# Editing a minibinder against a Lokiarchaeota Roadblock/LAMTOR2 protein

The target is a Roadblock/LAMTOR2 domain-containing protein from Candidatus Lokiarchaeota archaeon.

Target sequence: MADKDKVEQLLAEIMDQIPEVEGLIAADFDGNVLTGQTLTSMDHSKIVEETINVLYASKNLTKQIEKGDINEIRLSSDEGFTLIIFGKELIFIALTGTDAAPSLGLIVRNLSVALSQF

Starting binder: LEYERKVLERIFGLAEANYRESLAKFKATSDKKEGARLQAALNFLSRYLGIVKAKIARLKELEAEEAAS

Predicted starting complex, target first:
Amino acid sequence: MADKDKVEQLLAEIMDQIPEVEGLIAADFDGNVLTGQTLTSMDHSKIVEETINVLYASKNLTKQIEKGDINEIRLSSDEGFTLIIFGKELIFIALTGTDAAPSLGLIVRNLSVALSQF
Amino acid sequence: LEYERKVLERIFGLAEANYRESLAKFKATSDKKEGARLQAALNFLSRYLGIVKAKIARLKELEAEEAAS
């Protein structure tokens, strides 16, 4: 099991560096929330549950179109973006507003680097 | 500079509103578990607000220097 305190510190540092990130949640592939920091009160367990559903549906799609393993999911919504990045044992979920569009690449890069540590 | 500052100002407002709401709930609660969760949220939001405020101030300085040149 990944070190919860280390993951929590790393997510806090990412939010410090990229404040356009309005929330960061780390979970495992079984749907367990490891840690979460969101600017607004949210049900982190429910968010992770829904993310797992999206992941499995997305894996079926990429398999059907023969594009290999899924690496990331980006959802563009009326009120913002949801960035879902996968590592070996952890999933990071980042939440942003619509005005963070110029920063999405930076956010994904920082999350990917962080995930590589686990 | 102006775009990035405006994004941070929006986010500061969101975090500040959440801080005030969490503080009010923290003062009203007698549930120890809820109090602990609210204290953790307040600690996080307080740190976050400080960092964003500093970034906004720095961007305002840079904007003023650009306007003066």

All structures and outcomes here are computed predictions about the interface, untested by experiment.

## Design 1: Y3L and L14Y

On the binder's first helix, Y3 hydrogen-bonds to the backbone of target D99 and rests against D99 and P102, while L14 touches target L39 and T40. The edited design is inferior by the score, so the starting sequence remains the incumbent, the best design so far. No reliable binding mode emerges. Losing the tyrosine at 3 or crowding position 14 could be responsible.

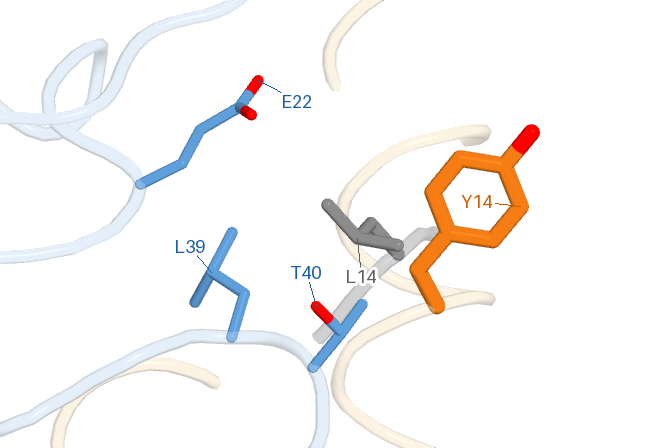
L14Y near target E22, L39 and T40, with the old side chain gray, the new one orange and target residues blue. Dashes in these pictures mark polar contacts in a single prediction; the text counts only contacts that most of the models share.

## Design 2: R47K and I51V

Both binder residues face target D16 from the second helix, R47 through a salt bridge and I51 through packing. By the score, this pair is inferior to the incumbent, and its placement is uncertain. Lysine keeps the charge, but shortening both side chains may loosen the fit around D16.

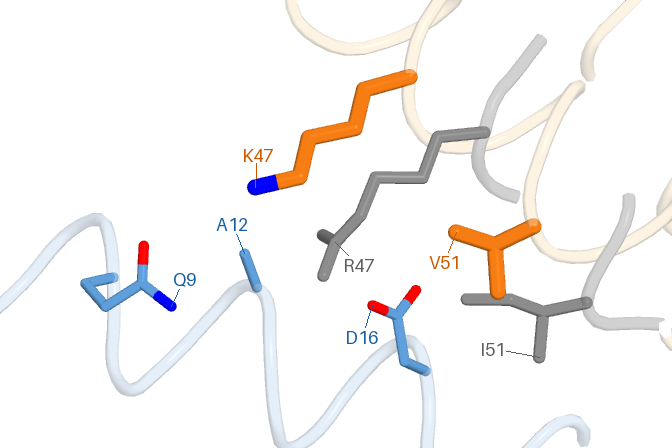
R47K and I51V beside target Q9, A12 and D16.

## Design 3: Y3F and R10K

Binder Y3 bonds to the target's D99 backbone, and R10, further along the first helix, forms salt bridges with target E22 and D99. The result is inferior by the score, with no dependable pose. Though conservative, both edits remove hydrogen-bonding capacity that this acidic patch may need.

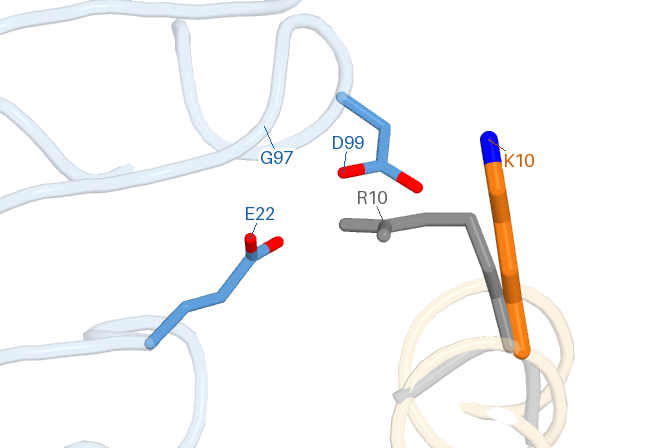
R10K laid onto the earlier pose, with target E22, G97 and D99.

## Design 4: I11R and K55H

First-helix I11 lies against target E20, and second-helix K55 against target P19. The score puts this design about level with the incumbent, which stays.

R11 bonds to the target's P19 backbone, touches E20, E22 and L39, and forms salt bridges with E22 and D99. H55 still meets P19. However, the binder loses Y3's hydrogen bond and the packing of V7 and L8, so gains and losses plausibly cancel.

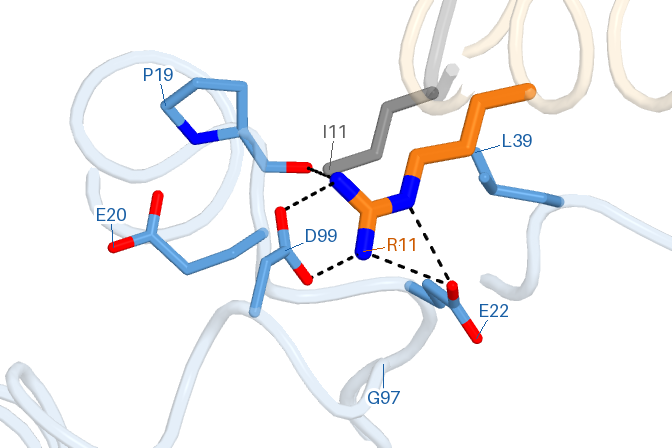
I11R among target P19, E20, E22, L39 and D99.

## Design 5: R10F and Y48L

Binder R10 pairs with target E22 and D99. On the second helix, Y48 touches target P19 and L39 and bonds to the P19 backbone. The replacements prove inferior by the score, and the binder cannot be placed reliably. Neither new side chain can supply those polar interactions, a likely cost.

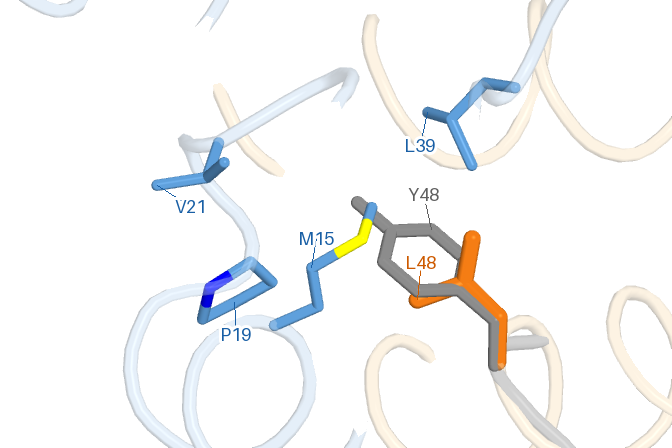
Y48L laid onto the earlier pose, with target M15, P19, V21 and L39.

## Design 6: N18I and L45Y

First-helix N18 touches target L39 and T40 and bonds to the L39 backbone, while second-helix L45 also leans on L39. This design is inferior by the score. Its pose is unresolved, but a branched residue and a large ring may fit poorly around that target leucine.

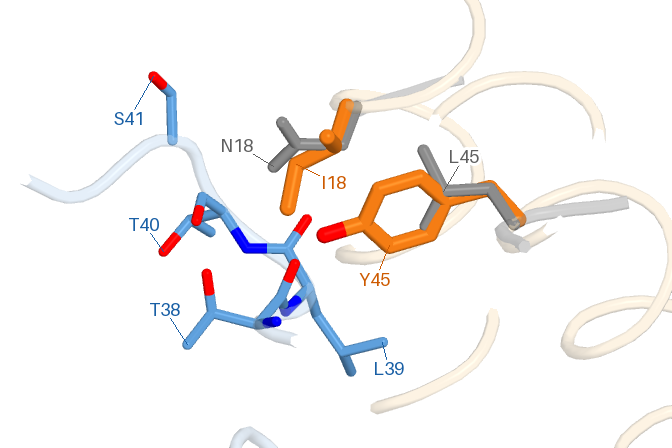
N18I and L45Y laid onto the earlier pose, with target T38, L39, T40 and S41.

## Design 7: I11Q and V52I

Binder I11 contacts target E20, and V52 on the second helix only grazes target P19. The score rates the variant inferior to the incumbent. With no trustworthy pose, the contacts cannot explain why.

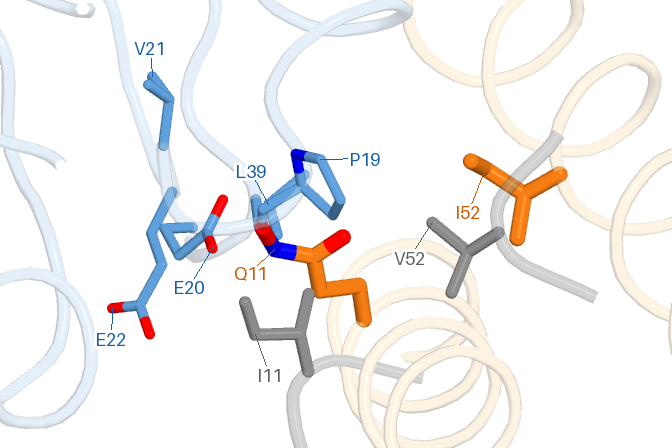
I11Q and V52I near target P19, E20, E22 and L39.

## Design 8: V7L and F44N

First-helix V7 touches target D99, and second-helix F44 covers target M15, Q37 and L39. Together the edits are inferior by the score and leave the docking uncertain. A small amide is probably a poor substitute for a ring on this largely nonpolar patch, although V7L may contribute.

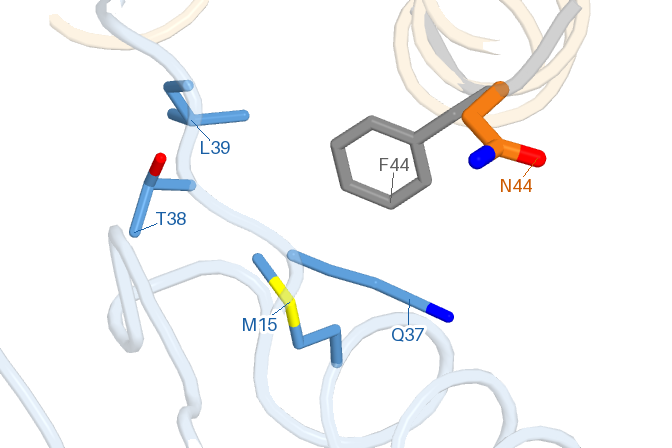
F44N laid onto the earlier pose, with target M15, Q37, T38 and L39.

## Design 9: S46A and S69Q

Neither S46, on the binder's second helix, nor S69, at its C-terminus, has a consistent target contact. The score is essentially unchanged, and the edits are not kept. The new residues make no lasting contact either, which fits the neutral result.

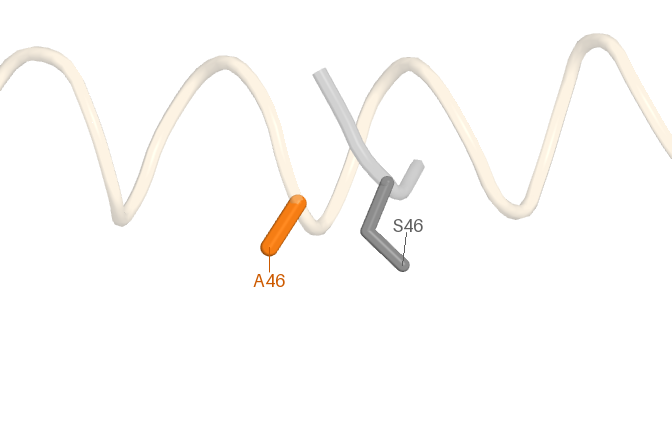
S46A, with no target residue close enough to draw.

## Design 10: A41Q and R47K

On the binder's second helix, A41 has no regular partner, while R47 pairs with target D16. This design is superior by the score and becomes the incumbent, carrying both edits forward.

Q41 reaches the backbone of target T38 with a hydrogen bond, and K47 preserves the salt bridge. Elsewhere, binder R10 gains packing against target D99, and N18 loses its backbone bond. The longer, polar glutamine is the likelier source of the gain, since R47K also appears in the inferior design 2, but neither edit is tested alone.

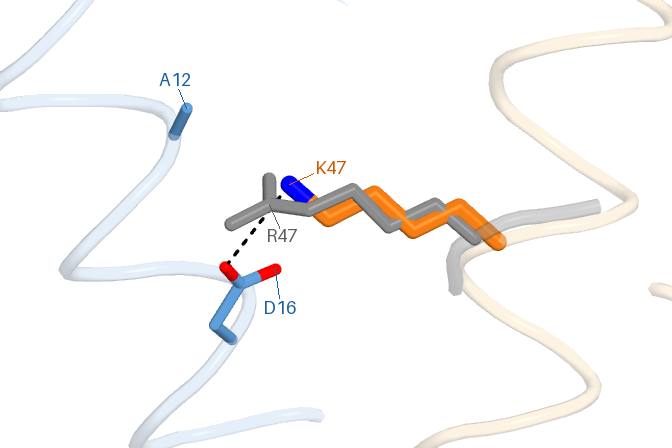
R47K beside target A12 and D16.

## Design 11: V7H and N18M

Binder V7 sits against target D99, and N18 against target L39 and T40. Compared with the new incumbent, the variant is far inferior by the score and has no settled pose. Both sites may have limited room, as designs 6 and 8 also hint.

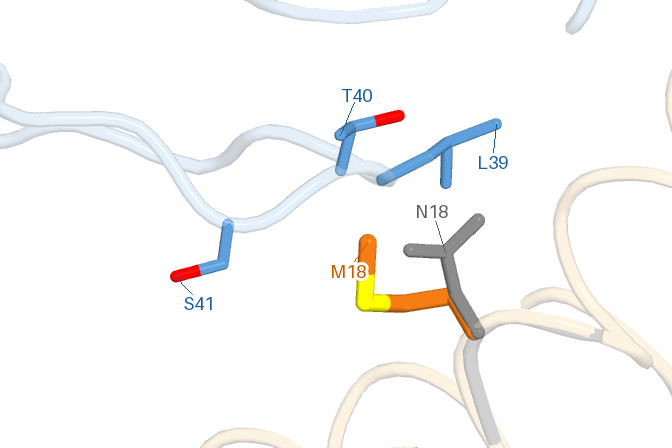
N18M laid onto the earlier pose, with target L39, T40 and S41.

## Design 12: F44L and K47F

Binder F44 spans target M15, Q37 and L39, and K47 pairs with target D16. The score marks this design as far inferior. No convincing complex is predicted, perhaps because leucine covers less surface and phenylalanine cannot form the salt bridge.

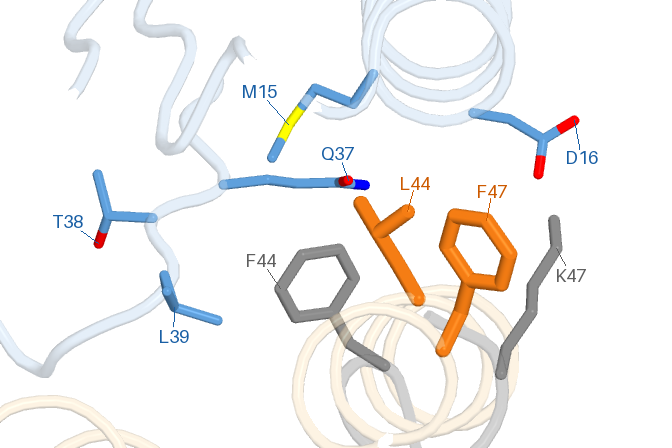
F44L and K47F with target M15, D16, Q37 and L39.

## Design 13: Y3H and Y48K

Binder Y3 touches target D99 and P102, and Y48 touches target P19 and L39. They hydrogen-bond to the backbones of D99 and P19, respectively. Replacing both gives a design far superior by the score, and it takes over as the incumbent.

H3 retains the bond and packing at target D99, though not the P102 contact. K48 lies along target M15, P19 and L39 and bonds to the backbones of P19 and V21. Binder I11 gains contact with target E22, L14 with L39, and K55 with the D16 backbone, while binder E4 no longer sits near the like-charged target E20.

Lysine seems well suited here, with a carbon chain for the nonpolar surface and an amino group for backbone carbonyls. Still, the credit belongs to the pair of edits.

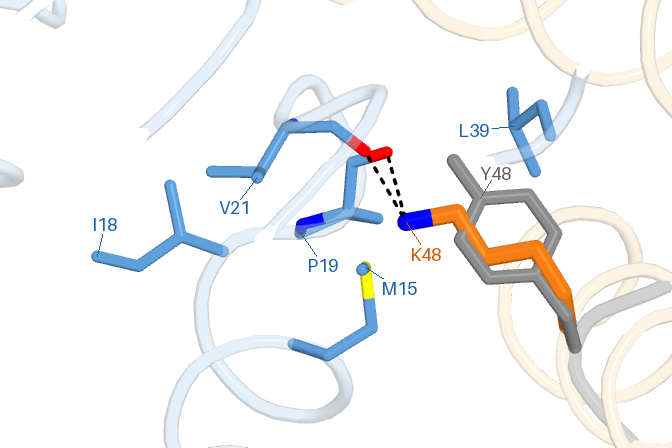
Y48K among target M15, I18, P19, V21 and L39.

## Design 14: Q41R and F44L

Binder Q41 bonds to the target's T38 backbone, next to where F44 meets target M15, Q37 and L39. The outcome is far inferior by the score, with no clear binding mode. Arginine may not reproduce glutamine's bond geometry, and the missing ring is again a suspect.

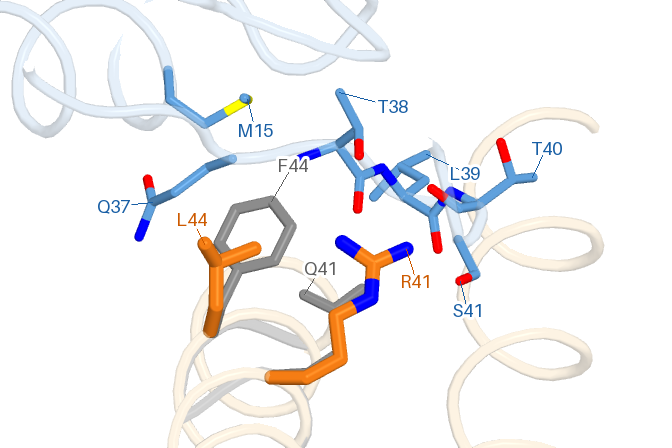
Q41R and F44L laid onto the earlier pose, with target M15, Q37, T38 and L39.

## Design 15: I11A and K48R

Binder I11 now touches target E20, E22 and L39, and K48 bonds to the target backbone at P19 and V21. By the score, the design is inferior by a wide margin, and its orientation is uncertain. Alanine probably leaves a gap, while arginine's broad tip may not fit where lysine's does.

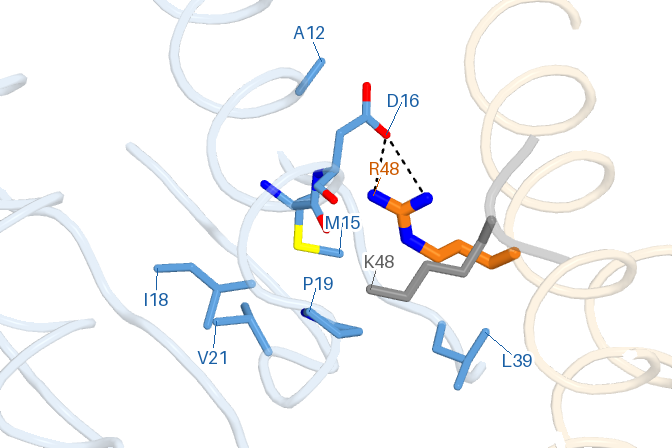
K48R near target M15, D16, P19, V21 and L39.

## Design 16: F44L and K48L

Binder F44 and K48 share target M15 and L39, with K48 also bonding to the P19 and V21 backbones. The double leucine is far inferior by the score.

The pose shifts. L44 touches target M15 and Q37 but loses L39, and L48 meets P19 and L39 without hydrogen bonds. Binder H3 and V7 leave target D99. New contacts, including binder V7 with target E79 and N18 with the T38 backbone, apparently fail to compensate.

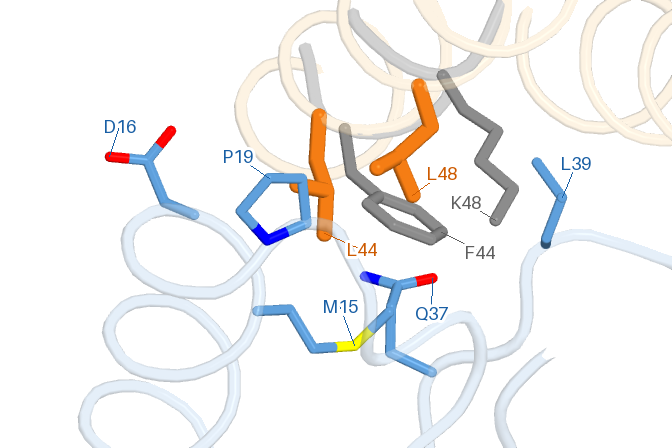
F44L and K48L with target M15, D16, P19, Q37 and L39, the old binder laid onto the new pose.

## Design 17: R10I and I11T

Binder R10 bridges target E22 and D99, while I11 rests on target E20, E22 and L39. This pair also comes out far inferior by the score.

In the altered pose, I10 has no stable partner and T11 keeps only L39. Binder A15 gains contact with target L39, and N18 with L39's backbone and S41, but H3 and V7 lose D99. Removing the positive charge plausibly helps release that end of the helix.

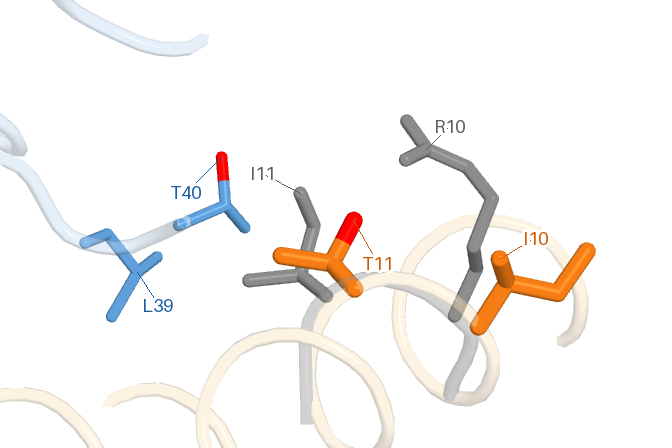
R10I and I11T with target L39 and T40, the old binder laid onto the new pose.

## Design 18: L8R and I11V

First-helix L8 touches target P19 and E20, and I11 touches target E20, E22 and L39. The score finds the variant far inferior, so the incumbent stands.

The binder moves: R8 forms a salt bridge with target D99, R10 gains one with target E79, and V11 touches only L39. H3 and V7 again lose D99. The added arginine may draw the helix out of register, helped by reduced packing at 11.

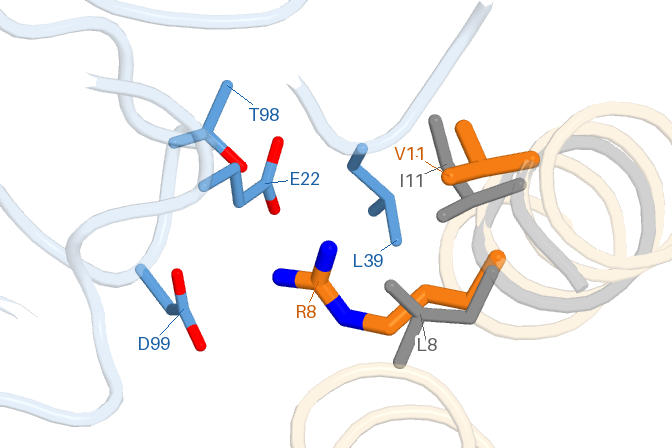
L8R and I11V with target E22, L39, T98 and D99, the old binder laid onto the new pose.

## The resulting binder

Design 13 is the best overall, carrying Y3H, A41Q, R47K and Y48K. It is far superior to the start by the score, and its interface is predicted with confidence.

Final sequence: LEHERKVLERIFGLAEANYRESLAKFKATSDKKEGARLQAQLNFLSKKLGIVKAKIARLKELEAEEAAS

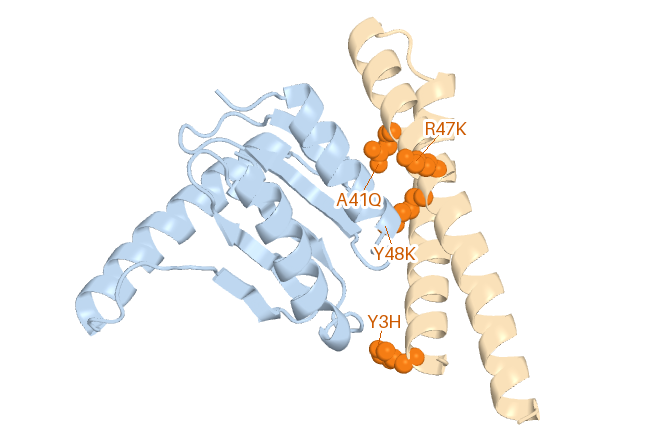
The whole complex, with the target pale blue, the binder pale orange and side chains that differ from the start as orange spheres.

## What this target wants

On the binder's first helix, the predictions favor histidine at 3 and a compact valine at 7 against target D99, with arginine at 10 bridging target E22 and D99. Aliphatic residues at 8, 11 and 14 cover the target surface from P19 to L39, although arginine at 11 is tolerated alongside K55H.

On the second helix, they favor glutamine at 41 for the target's T38 backbone, phenylalanine at 44 over M15, Q37 and L39, and a positive residue at 47 for D16. Lysine at 48 combines packing with backbone hydrogen bonds.

The predictions disfavor designs that remove the ring at 44, shrink 11, enlarge 7, put arginine at 8, or replace R10, N18 or K48, even with a similar residue. Because every edit comes paired with another, these single-position preferences remain inferences.